# Tuning a nanobody against a transcriptional activator

The target is a transcriptional activator from *Actinophytocola oryzae*.

Target sequence: MARGPAQALSLVDALAMDKRLTGHHRLHAVRAHLLEMSGDTEGALAEYRLAAGLTRSLPEQRYLHTRAAALATRTRHPSWPARPGQPG

Starting nanobody sequence: EVQLQASGGGLVQAGGSLRLSCAASRSISSFILMGWYRQAPGKQRELVASITSKGMTAYPDSVKGRFAISRDNAENTVYLQMNSLKPEDTAVYYCNTEDYSGREFWGQGTQVTVSS

Backbone model:
């Protein structure tokens, strides 16, 4: 069983050594997924939002925000209606 | 409805520091995520700091080690400590929160200008 974010971050750090991965949002999205698998839901949410903020692609931003919202709805408040915010 | 008031911006010399504040009209313990974004003229808005209700933080590489986000539940305020400021940090800074129902709230921006 994975033991929290240290193992997840070790995997992501190996990927980050590749300078050609200048699209940092993918590394943060992978880190978010690994944190989610480790049971660190709040760390995962922060990394998904960080990934969404790093990409210039509107479809990727929407995907990552939707991913974070679905995670928050499923894991913290199952009866919580999901209403992802829109920029004002 | 939640209101967020961002403050603490201003003009500062390169290498200097500023501390931004984001005061919420409700207890910040009701938010699962809080963060700061910035937008420079002609550029897309970008995240610069995020903190969870349990205190986990995340930063993009461009500010990591220089910026620190924190929260004070007693004051219902989220802070962004910005150190070693560079002219490229010049932007309007916005705070943002997300509650447990997935609703996002945005503050008005505060201008940060870093002169050389």
């Amino acid at each position: 069983m994975a033991r929290g974010p240290a193992q997840a971050l070790s995997l992501v750090d190996a990927l980050a050594m590749d300078k050609r991965l200048t699209g940092h949002h993918r590394l943060h999205a992978v880190r978010a997924h690994l944190l989610e698998m480790s049971g660190d839901t709040e760390g995962a949410l922060a990394e998904y939002r960080l990934a969404a903020g790093l990409t210039r692609s509107l479809p990727e931003q929407r995907y990552l925000h939707t991913r974070a919202a679905a995670l928050a709805t499923r894991t913290r408040h199952p009866s919580w209606p999901a209403r992802p915010g829109q920029p004002g | 409805e939640v209101q967020l008031q961002a403050s603490g911006g201003g003009l500062v010399q390169a290498g200097g520091s500023l501390r931004l504040s984001c005061a919420a009209s409700r207890s910040i313990s009701s938010f699962i995520l809080m963060g700061w974004y910035r937008q420079a003229p002609g550029k897309q808005r970008e995240l610069v700091a995020s903190i969870t209700s349990k205190g986990m933080t995340a930063y993009p590489d461009s500010v990591k080690g220089r910026f620190a986000i924190s929260r004070d539940n007693a004051e219902n305020t989220v802070y962004l400590q910005m150190n070693s400021l560079k002219p490229e940090d010049t932007a309007v800074y916005y705070c943002n929160t997300e509650d447990y129902s997935g609703r996002e709230f945005w503050g008005q921006g505060t201008q940060v200008t870093v002169s050389s």

Every structure and binding outcome here is a computational prediction, with nothing measured in the lab.

## 1. L33→F

Binder L33 (numbering runs sequentially along each chain) lies in CDR1. Its contacts are unknown because the starting design cannot be reliably placed on the target. What does an aromatic ring do here?

The mutant is about as likely to bind, by the model, and its placement is still uncertain. The starting design remains the template, the best so far, from which the next mutant is made.

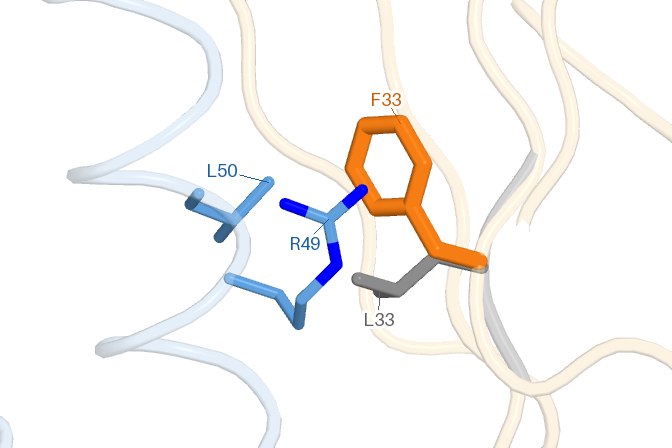
L33→F near target R49 and L50, with the old binder laid onto the new pose, the old side chain gray, the new one orange and target residues blue. In every panel, a dashed line is a polar contact in that particular model; the text counts only contacts that most of the models share.

## 2. K54→R + D99→Y

Neither K54 in CDR2 nor D99 in CDR3 has a known partner. What if one stays positive while the other trades its charge for a ring?

The pair is predicted to impair binding and is dropped. With no trustworthy pose, contacts cannot say why.

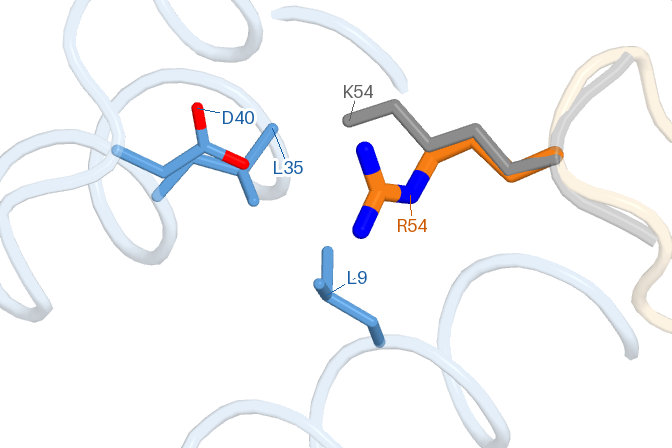
K54→R near target L9, L35 and D40, with the old binder laid onto the new pose.

## 3. L33→F + M56→Y

The contacts of binder M56, in CDR2, are as uncertain as those of L33. How do rings at both positions fare?

This mutant is more likely to bind, by the model, and becomes the template. A defined interface appears: binder F33 rests against target L45, A46 and R49, while binder Y56 lies against target L35, G43, A46 and E47 and hydrogen-bonds to E47. The rings probably suit a helical surface where small glycine and alanine residues leave room. Since L33→F alone changes little, Y56 appears to make the difference, though it may need F33.

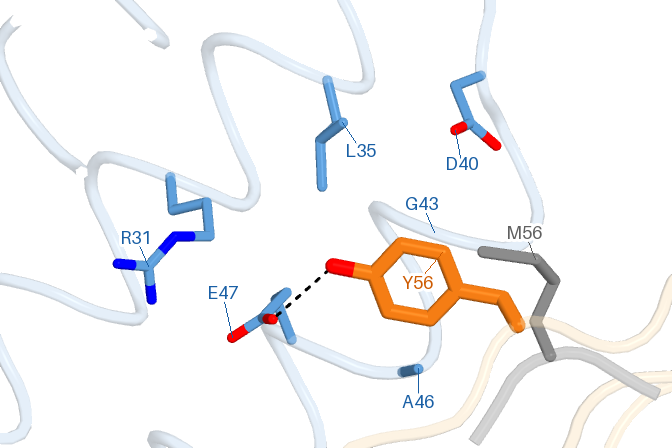
M56→Y among target L35, G43, A46 and E47.

## 4. Y100→D

In CDR3, Y100 leans on target T75 and R76. What happens when a short acid replaces it?

The model predicts improved binding, so D100 joins the template. It makes a backbone hydrogen bond with target R76. Its negative charge may also suit that arginine, although no salt bridge appears.

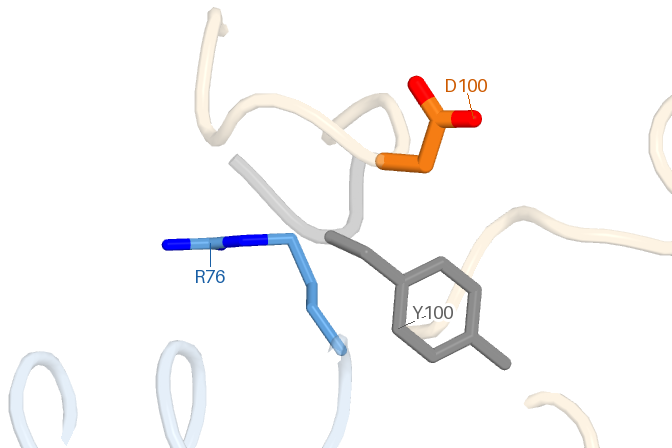
Y100→D beside target R76, with the old binder laid onto the new pose.

## 5. F33→A + D100→T

Binder F33 covers target L45, A46 and R49, and binder D100 has its backbone bond with target R76. Can alanine and threonine take their places?

By the model, the mutant is far less likely to bind, and it is set aside. No reliable pose survives. Losing the ring's hydrophobic surface is a plausible cause, but D100→T may contribute.

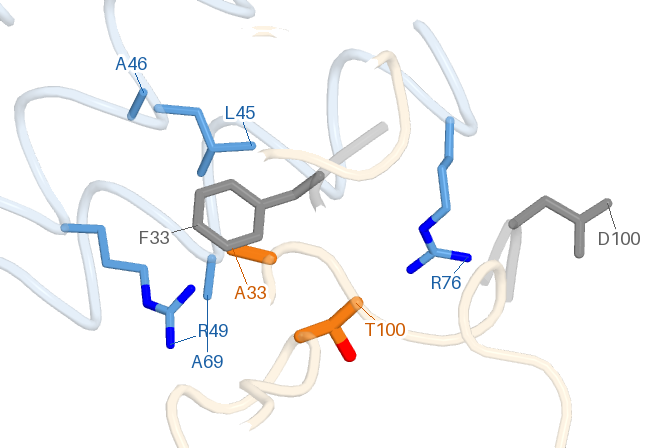
F33→A + D100→T with target L45, A46, R49 and R76.

## 6. I32→L + Y56→S

I32 in CDR1 touches target L45, A72, T75 and R76, while binder Y56 spans target L35, G43, A46 and E47. What follows from reshaping the first and shrinking the second?

Binding is predicted to be greatly impaired, so the template stands. The placement becomes uncertain. Serine keeps a hydroxyl but is probably too short to do tyrosine's job, though the leucine's effect cannot be separated out.

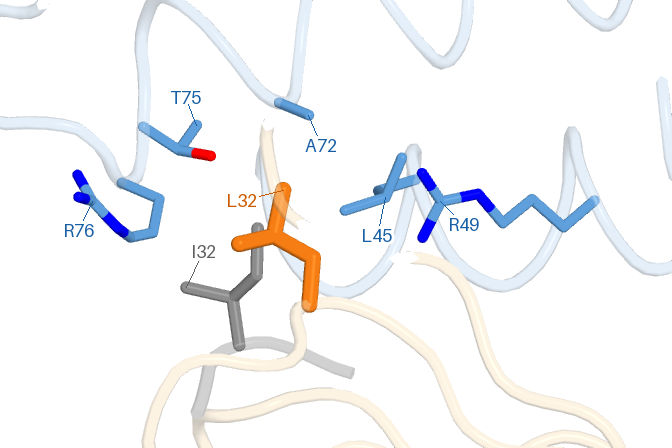
I32→L among target L45, A72, T75 and R76.

## 7. I32→A + Y56→R

Binder Y56 hydrogen-bonds to the target's acidic E47, and binder I32 meets the patch around target L45. How does a positive arginine at 56 work with alanine at 32?

This mutant is much less likely to bind, by the model, and is not kept. It has no dependable pose. Any attraction to E47 may be outweighed by lost packing at either position.

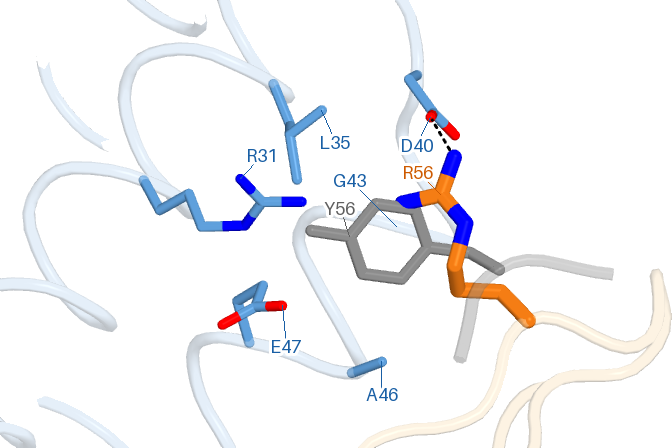
Y56→R near target R31, L35, G43 and E47.

## 8. E98→Y

E98 in CDR3 forms salt bridges with target R49 and R76. Aromatic rings can also pair with arginine, so what does tyrosine do here?

The mutation is predicted to impair binding severely and is discarded. The model can no longer settle on a pose, perhaps because the ring is too bulky for this site.

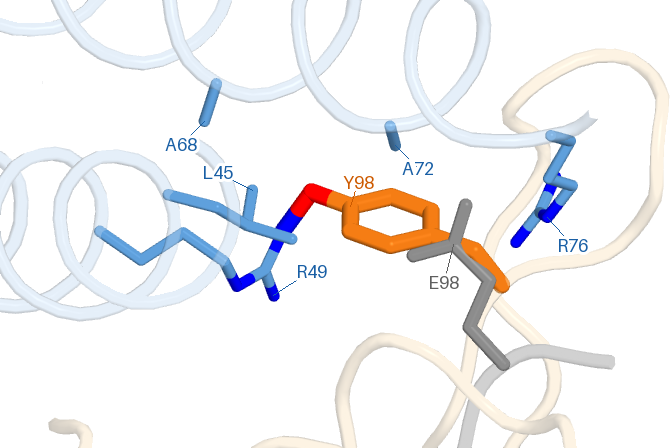
E98→Y near target L45, R49, A72 and R76.

## 9. Y56→L + D100→R

Binder Y56 both packs against and hydrogen-bonds to target E47, and binder D100 bonds with target R76. What comes of a plain hydrophobic residue at 56 and a reversed charge at 100?

The model rates binding far less likely and cannot place the mutant reliably, so neither mutation is kept. The missing ring and hydroxyl, repulsion from target R76, or both could be responsible.

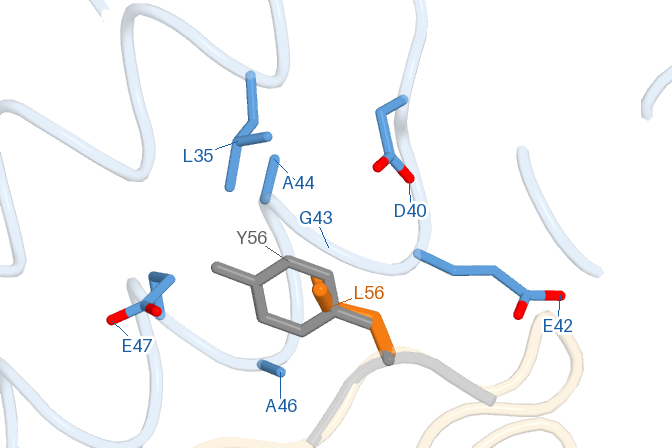
Y56→L near target L35, G43, A46 and E47, with the mutant laid onto the earlier pose.

## 10. Y56→S + Y59→R

While binder Y56 sits against target L35, G43, A46 and E47, its CDR2 neighbor Y59 only grazes target H28 and L50. What if both become non-aromatic polar residues?

Together they are predicted to impair binding sharply, and the template is unchanged. Again the pose is unresolved. Every replacement of Y56 shares this fate, which suggests that it matters, although each comes with another mutation.

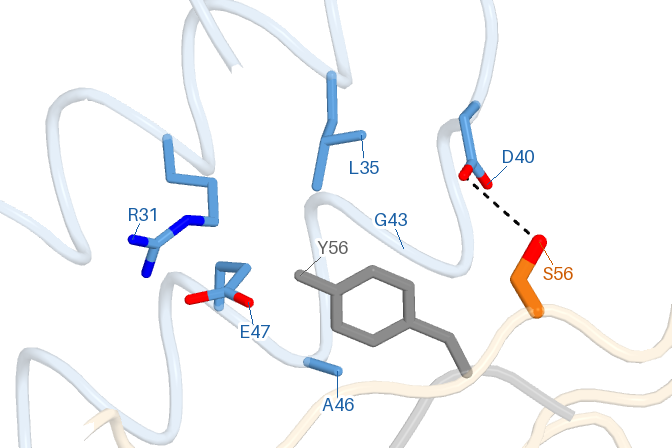
Y56→S among target L35, G43, A46 and E47.

## 11. E98→T

Binder E98 still pairs its charge with target R49 and R76. How does a small, neutral threonine compare?

It is predicted to improve binding, and T98 enters the template. The salt bridges give way to a hydrogen bond with target R49. Elsewhere, binder framework residue Q44 gains hydrogen bonds to target Q61 and the backbone of target G53 and T55. Binder T52 and K54 lose their hydrogen bonds to target E42, and K54 stops packing there. A smaller side chain may let the nanobody settle differently, which the large tyrosine presumably could not.

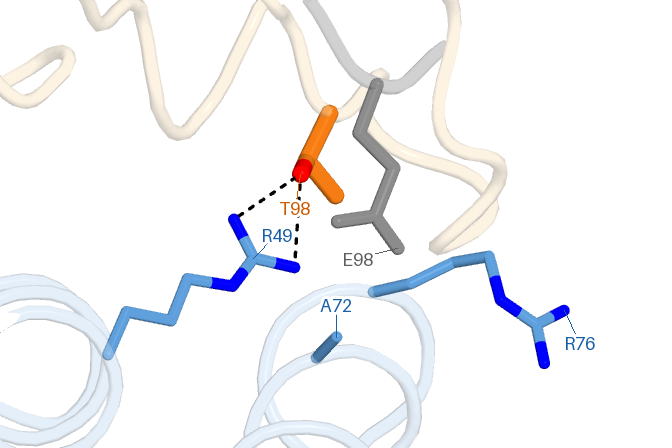
E98→T with target R49, A72 and R76.

## 12. N96→Y

N96 in CDR3 just brushes target R49. What does a side chain with more reach do?

The mutant is far less likely to bind, by the model, so N96 stays. Y96 does pack against and hydrogen-bond to target R49, but binder Q44 loses its bonds to target G53, T55 and Q61. The local gain seems to shift the framework out of position.

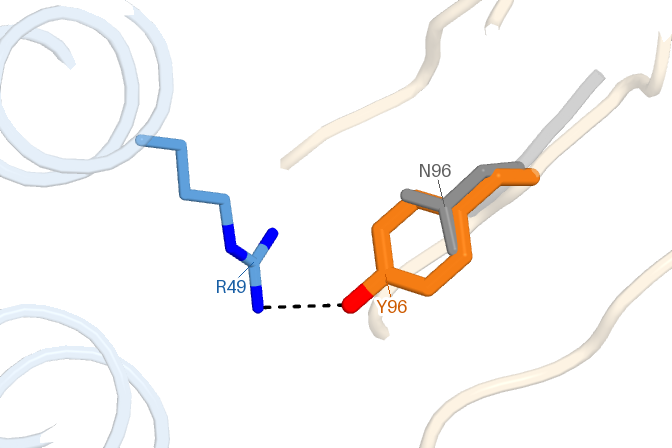
N96→Y beside target R49.

## 13. N96→D

Aspartate is about the size of asparagine. What does its negative charge do to binder N96's glancing contact with target R49?

The model predicts strongly impaired binding, and the mutation is dropped. D96 still hardly meets R49. Binder T52 and K54 recover their lost contacts with target E42, while binder I32 loses its packing there. These shifts do not clearly explain so large a setback.

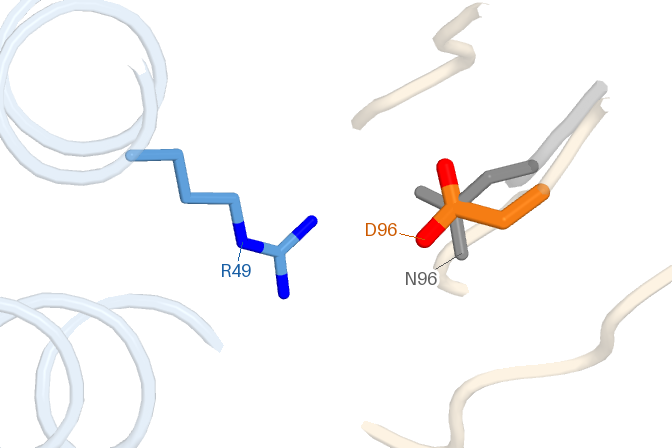
N96→D beside target R49.

## 14. G102→Q

G102 in CDR3 makes only faint contact with target A72. What happens when it gains a long, polar side chain?

Binding becomes much less likely, by the model, and the template keeps its glycine. No firm pose emerges. The loop may need glycine's flexibility or lack room for a side chain.

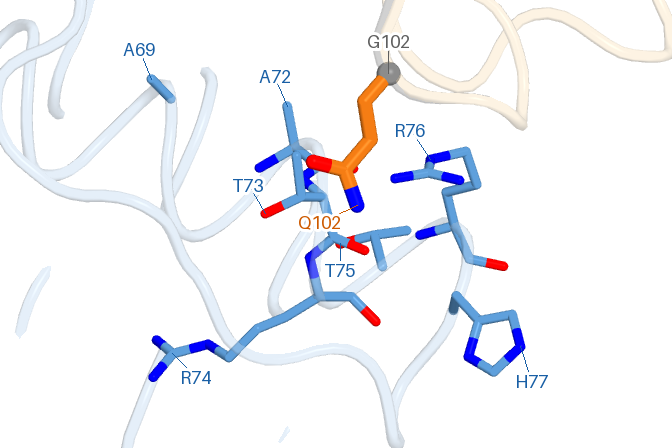
G102→Q near target A72, T73 and R76, with the mutant laid onto the earlier pose.

## 15. D100→A

In the current template, binder D100 no longer has a consistent target partner. Does trimming it to alanine matter?

Predicted binding is essentially unchanged, and D100 is retained. A100 makes no lasting contact either, which suggests that the acid contributes little in this pose.

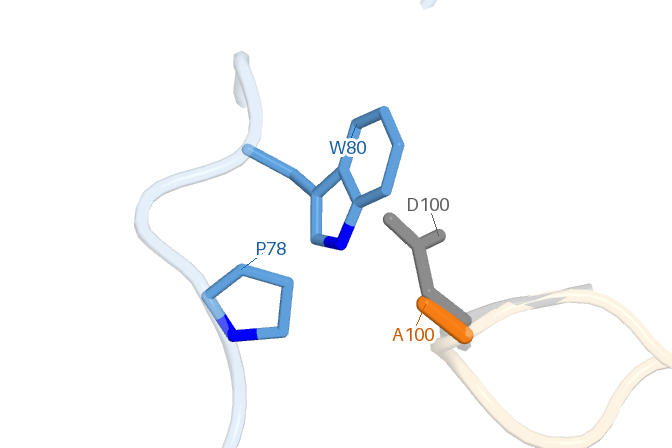
D100→A with target P78 and W80.

## 16. G102→D

Binder G102 skims target A72, not far from the target's positive R76. How does a short, acidic side chain fare?

It is predicted to impair binding heavily and is not adopted. As with glutamine, the placement becomes unreliable, pointing to space or backbone shape more than charge.

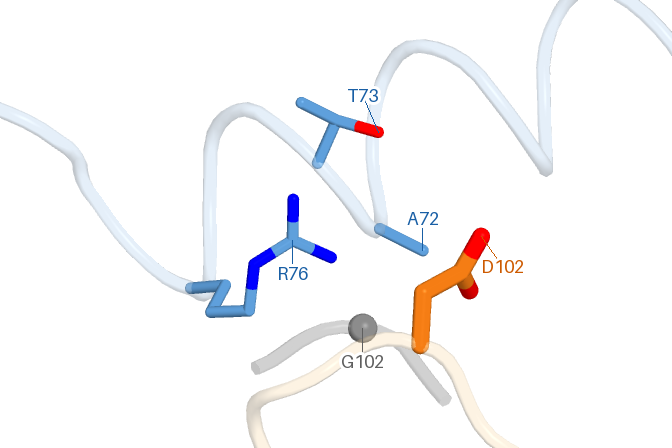
G102→D near target A72, T73 and R76.

## What this target wants

The best design is mutant 11, carrying L33→F + M56→Y + E98→T + Y100→D. By the model, it is far more likely to bind than the starting nanobody, with moderate confidence in its interface.

Final sequence: EVQLQASGGGLVQAGGSLRLSCAASRSISSFIFMGWYRQAPGKQRELVASITSKGYTAYPDSVKGRFAISRDNAENTVYLQMNSLKPEDTAVYYCNTTDDSGREFWGQGTQVTVSS

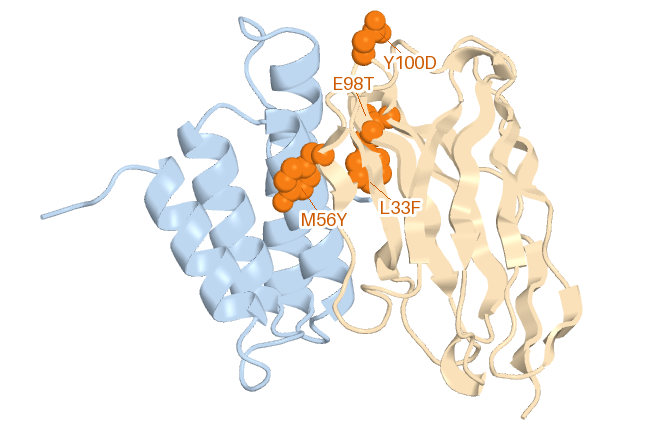
The final complex, with the target pale blue, the binder pale orange and side chains that differ from the start as orange spheres.

The predictions favor aromatic and hydrophobic side chains against the target's helices. Binder F33 covers target L45, A46 and R49, and binder I32 meets target E42 and L45. Binder Y56 lies on target L35, G43 and E47, with a hydrogen bond to E47. From the framework, binder L47 and P60 rest on target L50.

Polar contacts surround this patch. Target R49 takes a hydrogen bond from the binder's compact T98 and a salt bridge from its E104, while target E42 bonds to binder S53. Binder Q44 bonds to target G53, T55 and Q61, and binder D61 to target G23.

Binder position 100 accepts aspartate or alanine about equally. The predictions disfavor tyrosine at 98, tyrosine or aspartate at 96, and glutamine or aspartate in place of G102. They also argue against giving up the binder's rings at 33 and 56, though that evidence comes from paired mutations.